Designing a minibinder against thymidylate kinase

The target is thymidylate kinase from Acidobacteriota: MTQESSFRALHVSIKRPLLISFSGLDGAGKSTQIENLRERLLAADLKVKLLAFWDDVVVATRYREGFVHKVYGSEKGIGAPGKPVNRRDKNVRAWYLTAARHALYIMDAIHLRMVVSNALKSGIDVLIMDRYIYDELANLPVERPATLAFMRFIEKIVPKPDIAYLLDADPEAAHKRKPEYPVDFMHKCRAAYHRLAALLGNMTIIPPLPLAEAKLAVTTACDKTILMRELQAAIEPPNRGVGAPAA

The starting binder is: QSEEEEFKELMSYLLIAFSILLAMYIELAEEAEENPGDPEPKEDLEEMETILEELFVIFDELVKPFEEYQQ

Predicted structure:
């Protein structure tokens, strides 16, 4: 039995589209693992669609990235002696930013639900999301009870992935590959992703691994998920079998 | 859950988001008026207007299937 034969058998059994998401630090190898998985699924004759959370769901992405840099620099307040921050009181501004962030996340969650629902109805077998709502929720300070309540609220709005990958990475190695943010900020982000994963309880964490080992971990988890779904569909039809033991 | 129940639920959440963003827009407009030489509040208002426009796009898309039933 060749590896190709096994893949073809799996694709024949898929009756509902799969929703798969990838989250993690910039530089964690997310793009490579997405492409590896997409190629594997296409080779199994599955119809695969790729959407990007930041590009296809979130509005004003460029403004939001600049907004994060602006808030980070303002909170530091040390980069420009002689240029005092002349905006409203920091507590009032922080309240606005917090409120706006939550409102934007509600908007994004609704839009994500609509975009994903439409994609899953389009006749595809697998939808892969390059990032998901988790990449926004990771920005929240999860230690507060109100934040936890908000995260649970958002989670009820968005479709739950069949697999939600979290690609973990060493911040220094990830920064070296994609140096968009300071390393100390990346350490905080990594910790935030791990706290989020603990809260959700259903993320598939891929530890910092060499590329080939990470690929095997990602593809093995996907294959297992497909197999278990097809096994469940085959073994447990609507159960009326009290009087009909298996032969 | 019925399509009507889902529509009402999502619409209520969208209205909450709108209310929060509108309140922020009003506060930013006040800040821009108080600080006319500072470009940052005006830039924030322009971005907020973009966000509000996108919220209305989401609203229209949410309403679209419901409109088919109401005629």
């Amino acid at each position: 039995m060749t590896q190709e034969s096994s893949f073809r058998a799996l694709h024949v059994s898929i009756k509902r589209p799969l929703l798969i998401s990838f989250s993690g630090l910039d530089g964690a190898g997310k793009s490579t693992q997405i492409e590896n998985l997409r190629e594997r699924l296409l080779a199994a004759d599955l119809k695969v669609k790729l959407l990007a959370f930041w590009d296809d769901v979130v509005v004003a992405t460029r403004y939001r990235e600049g907004f994060v840099h602006k808030v980070y620099g303002s909170e530091k307040g040390i980069g420009a002696p002689g240029k005092p921050v002349n905006r409203r009181d920091k507590n009032v501004r922080a309240w606005y930013l917090t409120a706006a962030r939550h409102a934007l996340y509600i908007m994004d969650a609704i839009h994500l639900r609509m975009v994903v629902s439409n994609a899953l109805k389009s006749g595809i077998d697998v939808l892969i999301m390059d990032r998901y709502i988790y990449d926004e929720l990771a920005n929240l300070p999860v230690e507060r009870p109100a934040t936890l309540a908000f995260m649970r609220f958002i989670e009820k709005i968005v479709p739950k992935p069949d697999i939600a990958y979290l690609l973990d990475a060493d911040p220094e190695a990830a920064h070296k590959r994609k140096p968009e943010y300071p390393v100390d900020f990346m350490h905080k982000c990594r910790a935030a992703y791990h706290r989020l994963a603990a809260l959700l309880g259903n993320m598939t964490i891929i530890p910092p691994l060499p590329l080939a080992e990470a690929k095997l971990a990602v593809t093995t988890a996907c294959d297992k998920t497909i197999l278990m779904r097809e096994l469940q569909a085959a073994i447990e039809p609507p159960n009326r079998g009290v009087g009909a033991p298996a032969a | 859950q019925s399509e009507e129940e889902e529509f009402k639920e999502l619409m209520s959440y969208l209205l909450i988001a709108f209310s929060i963003l509108l309140a922020m827009y009003i506060e930013l407009a006040e800040e821009a008026e108080e600080n006319p030489g500072d470009p940052e509040p005006k830039e924030d208002l322009e971005e907020m207007e973009t966000i509000l426009e996108e919220l209305f796009v989401i609203f229209d898309e949410l309403v679209k299937p419901f409109e088919e039933y109401q005629q």

All structures and outcomes here come from computed predictions of the interface, not from measurements of affinity.

We begin with the starting binder as the reference and substitute Q1N, L21A and E61S. Leu21, in the binder's first helix, packs against target Ala103, while Gln1 only grazes Arg113, and Glu61 grazes His111 and Met114. The predicted effect is strongly negative. No reliable pose emerges, so we cannot read the new contacts. Shrinking Leu21 may leave a hydrophobic gap, though any of the substitutions could contribute.

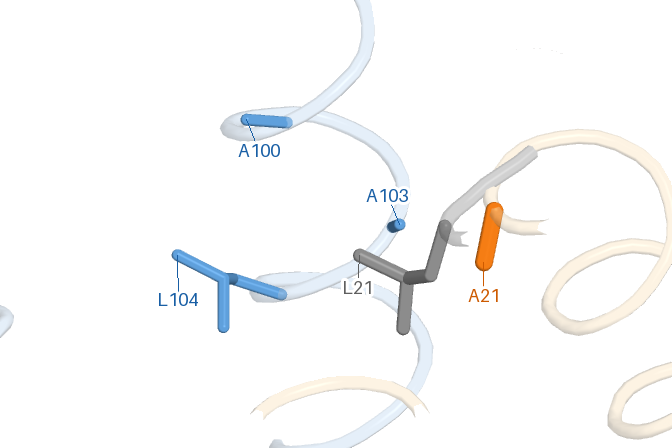
L21A near target Ala100, Ala103 and Leu104, with the old side chain in gray, the new one in orange and target residues in blue. These views use one predicted model apiece and draw its polar contacts as dashes; the text goes by what most predictions agree on, which may be fewer bonds.

Next come T50G and P65S, in the binder's second helix, where neither old residue has a steady target contact. The predicted effect is large and positive, and this variant becomes the reference. Gly50 just brushes target Tyr63, and Ser65 has no steady partner. These contacts explain little, although glycine may leave room for Tyr63, and removing proline may regularize the helix.

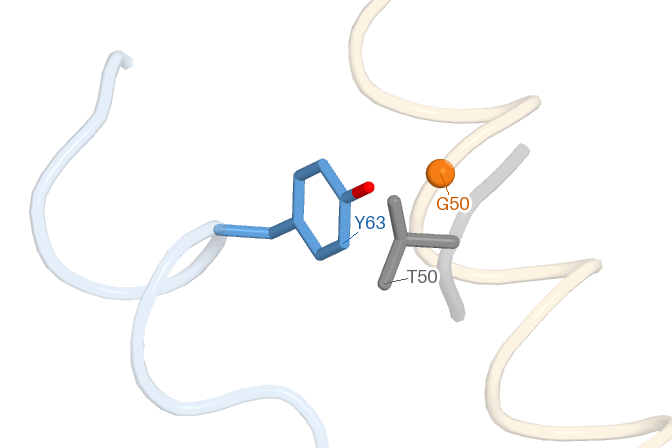
T50G beside target Tyr63.

Now consider E43Y and E53Q. Binder Glu43 has no steady contact, and Glu53 barely reaches target Tyr63. The predicted effect is neutral, so the reference stays. Tyr43 skims Lys70 and Gln53 skims Tyr63, suggesting that both positions are peripheral.

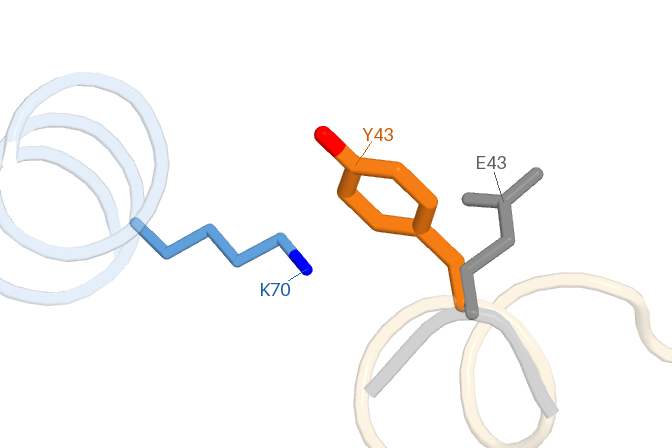
E43Y near target Lys70, with the old binder laid onto the new pose.

The next variant combines E6L, I20V and E54K. Binder Glu6 forms a salt bridge with target Arg113, Ile20 packs against Ala99 and Ala103, and Glu54 rests on Ala60. Here the predicted effect is sharply negative. The pose shifts, Leu6 only grazes Arg113, Val20 has no steady contact, and Lys54 brushes Tyr63. Binder Glu9 also loses its bridge to Arg113. Lost charge pairing and reduced packing are both plausible causes.

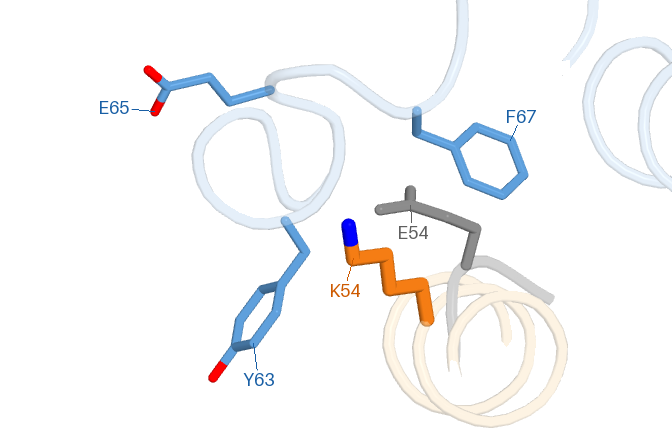
E54K near target Tyr63, Glu65 and Phe67, with the old binder laid onto the new pose.

We turn to Y13W, G50Y and I51L. Binder Tyr13 lies against target Ile110, Phe153 and Ile157, Gly50 brushes Tyr63, and Ile51 packs against Leu104 and Met107. The variant has a large negative predicted effect. Trp13 keeps the same partners and Tyr50 packs against Ala60 and Tyr63, but Leu51 touches its neighbors only lightly. Bulk at position 50 may hold the helix away, or leucine may simply fit position 51 less well.

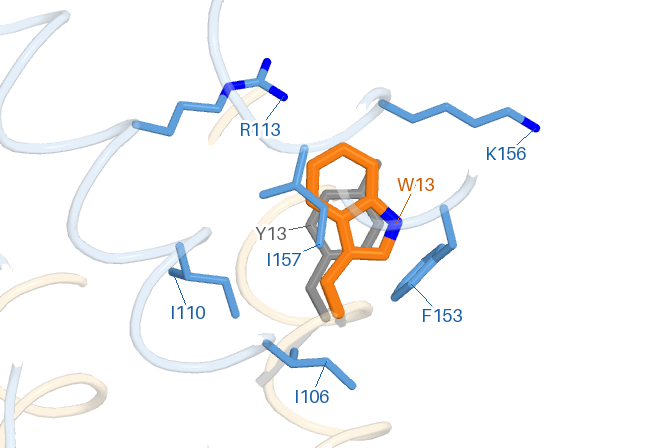
Y13W among target Ile110, Phe153 and Ile157.

Take E27A, E47D and I58L together. Binder Glu27 packs against target Tyr96, Glu47 against Gly66 and Phe67, and Ile58 against Met107. The predicted effect is positive, and we carry all three into a new reference. Ala27 has no steady contact, Asp47 keeps Phe67, and Leu58 reaches Ile110 and His111 as well as Met107. Leucine branches farther from the backbone than isoleucine and may fill this patch better, though its contribution is not isolated.

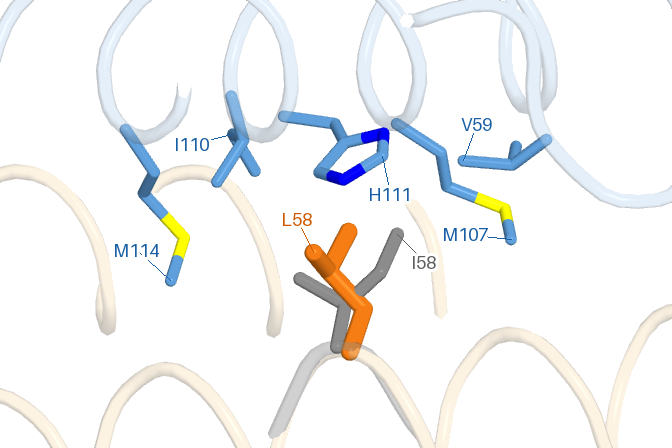
I58L beside target Met107, Ile110 and His111.

Then we have E40L with L58V. Binder Glu40 makes a salt bridge to target Arg93, and Leu58 sits against Met107, Ile110 and His111. The predicted effect proves strongly negative. Leu40 barely meets Arg93, and Val58 no longer packs against Ile110. Leucine cannot supply the missing charge and valine is probably too short, so either could be responsible.

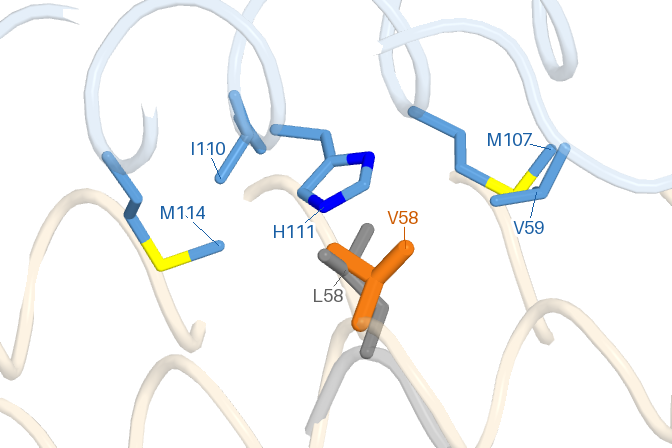
L58V near target Met107, Ile110 and His111.

Another variant pairs D44N with L58F. Binder Asp44 bridges to target Lys70 and Arg93 and hydrogen-bonds to Tyr96, while Leu58 occupies the Met107, Ile110 and His111 patch. We see a large negative predicted effect. Asn44 retains only a hydrogen bond to Lys70, and Phe58 packs against Val59 and His111, leaving Met107 and Ile110. A neutral amide probably serves these basic residues poorly, and the ring may not fit where leucine does.

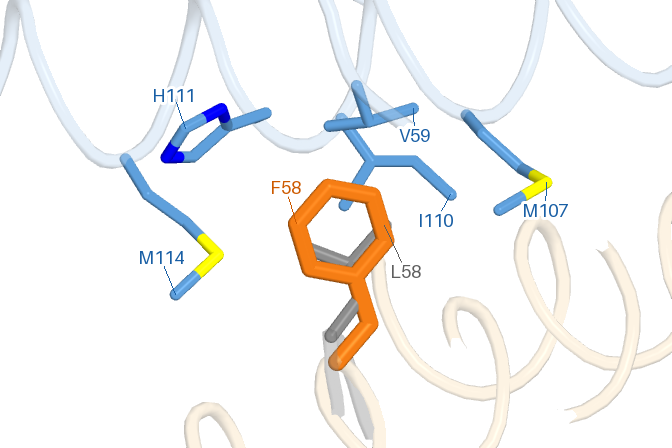
L58F near target Val59, Met107, Ile110 and His111.

Next are E40R, I51M and L58Y. In the reference, Glu40 pairs with target Arg93, Ile51 packs against Phe67, Leu104 and Met107, and Leu58 against Met107, Ile110 and His111. The predicted effect is negative by a wide margin. Arg40 puts a positive charge beside Arg93, Met51 loses Met107, and Tyr58 hydrogen-bonds to His111 but gives up Ile110. Repulsion and poorer packing likely outweigh the added bond.

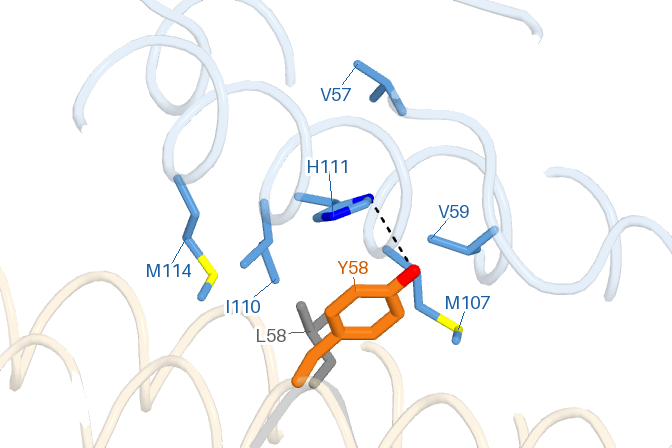
L58Y near target Val59, Met107, Ile110 and His111.

Now we substitute E6K and E61M. Binder Glu6 is paired with target Arg113, and Glu61 lightly touches His111 and Met114. This gives a strongly negative predicted effect. Met61 packs against both neighbors, and Lys6 hydrogen-bonds to the backbone of target Lys156 but sits close to the like charge of Arg113. The salt bridges from binder Glu3 to Lys121 and Glu9 to Arg113 disappear too. This basic region appears to prefer an acidic partner.

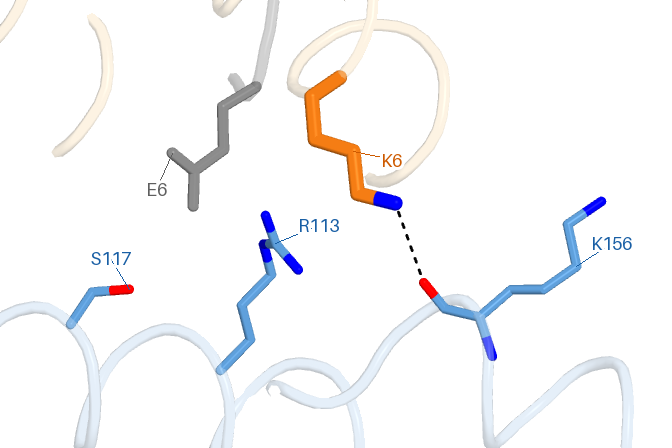
E6K near target Arg113, Ser117 and Lys156.

Consider L21F with L58F. Binder Leu21 rests on target Ala103, and Leu58 on Met107, Ile110 and His111. The predicted effect is large and negative. Phe21 spreads over Ala100, Ala103, Leu104 and Met107, while Phe58 touches Ile110, His111 and Met114 but loses Met107. Touching more residues need not mean fitting better, and the rings may crowd the target helix.

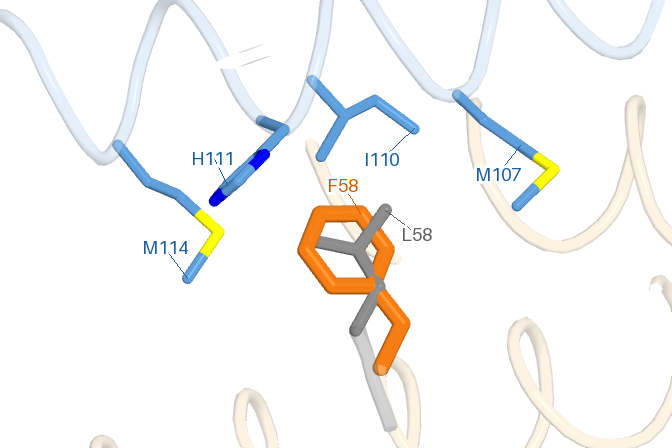
L58F among target Met107, Ile110, His111 and Met114.

The following variant carries E6Q, E9Y and G50M. Binder Glu6 and Glu9 both form salt bridges with target Arg113, and Gly50 just meets Tyr63. For this combination the predicted effect is heavily negative. Gln6 offers Arg113 only a hydrogen bond, Tyr9 has no steady contact, and Met50 packs against Tyr63. The pose shifts, and binder Ile51 loses Leu104. Removing the charges is a likely cause, as is adding bulk at position 50.

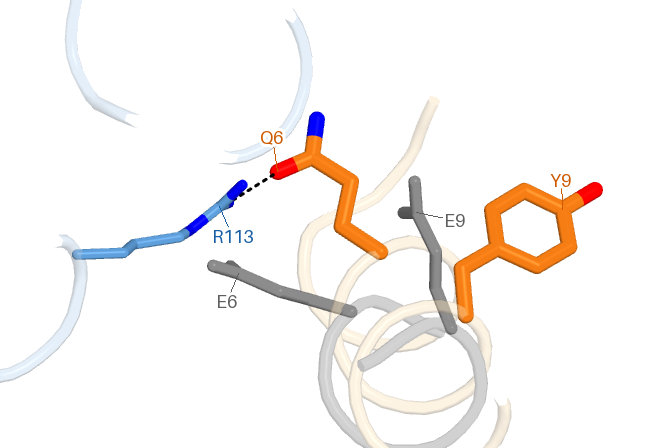
E6Q and E9Y near target Arg113, with the old binder laid onto the new pose.

We move to Y13F and D47K. Binder Tyr13 packs against target Ile110, Phe153 and Ile157, and Asp47 against Phe67. A strongly negative predicted effect follows. The binder adopts a different pose, with Phe13 on Phe150 and Lys47 on Val59. Lysine may be unwelcome near the target's basic residues, but the rearrangement prevents us from separating that from the lost hydroxyl.

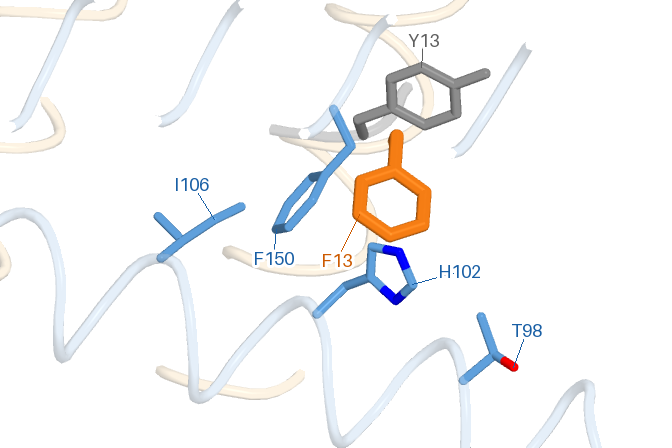
Y13F near target His102, Ile106 and Phe150, with the old binder laid onto the new pose.

Now take Q1S and M24V. Binder Gln1, in the terminal loop, grazes target Arg113, and Met24 packs against Tyr96, Ala99 and Ala100. The predicted effect is positive, making this variant the reference. Ser1 has no steady contact, and Val24 keeps Tyr96 and Ala100. Elsewhere, binder Leu21 gains packing against Ala100, and Glu31 forms a salt bridge with Arg93. The compact valine may let the helix settle closer, although Ser1 could also contribute.

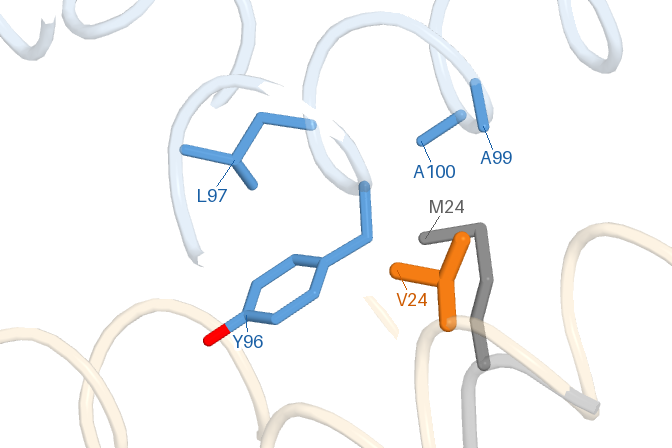
M24V beside target Tyr96, Ala99 and Ala100.

Then come L14P and E53Q. Binder Leu14 packs against target Ile110, and Glu53 skims Tyr63. The predicted effect is negative, and the reference stands. Pro14 touches Met107 and Ile110, while Gln53 has no steady partner. Binder Glu9 loses its bridge to Arg113, and Leu58 loses Met107. Since E53Q appeared earlier in a neutral variant, the likelier cause is proline, which disrupts helical hydrogen bonding.

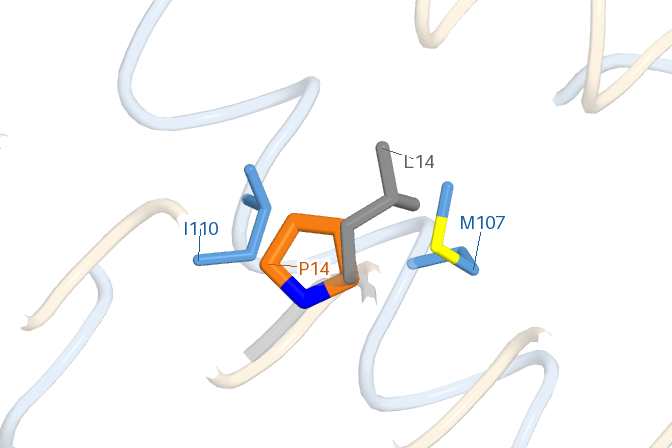
L14P beside target Met107 and Ile110.

The best design overall carries Q1S, M24V, E27A, E47D, T50G, I58L and P65S. Its modelled interface is confident, and its predicted improvement over the start is large.

Its sequence is: SSEEEEFKELMSYLLIAFSILLAVYIALAEEAEENPGDPEPKEDLEDMEGILEELFVLFDELVKSFEEYQQ

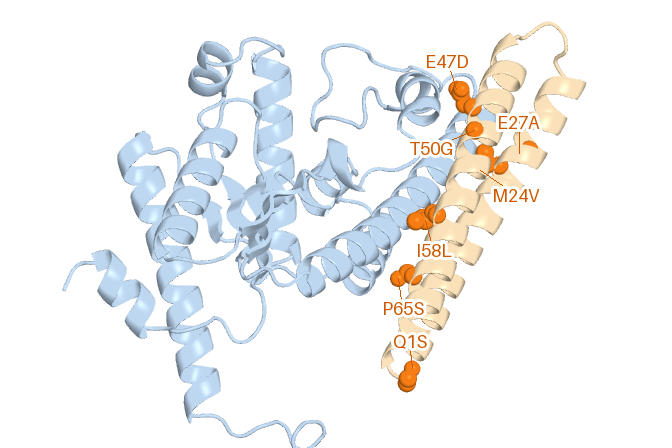
The final complex, with the target in pale blue, the binder in pale orange and side chains that differ from the start as orange spheres.

So what does this target want? The predictions favor two helices presenting well-fitted hydrophobic side chains to the target surface from Tyr96 to Met114. On the first binder helix, that means Tyr13 against Ile110, Phe153 and Ile157, then Leu14 on Ile110, and Ala17, Ile20, Leu21 and a compact Val24 along the stretch from Ile106 to Tyr96. On the second, it means Ile51 on Leu104, Leu55 on Met107, Leu62 on Met114, and Leu58 spanning Met107, Ile110 and His111, with a small residue at position 50.

Around that core, the predictions favor acidic side chains: binder Glu6 and Glu9 for target Arg113, Glu31 and Glu40 for Arg93, and Asp44 for both Lys70 and Arg93. They disfavor variants that neutralize or reverse the charges at positions 6, 9, 40 and 44, put valine or an aromatic ring at 58, add bulk at 50, or place proline within the first helix. Because every variant combines substitutions, these preferences remain inferences, best supported where they recur.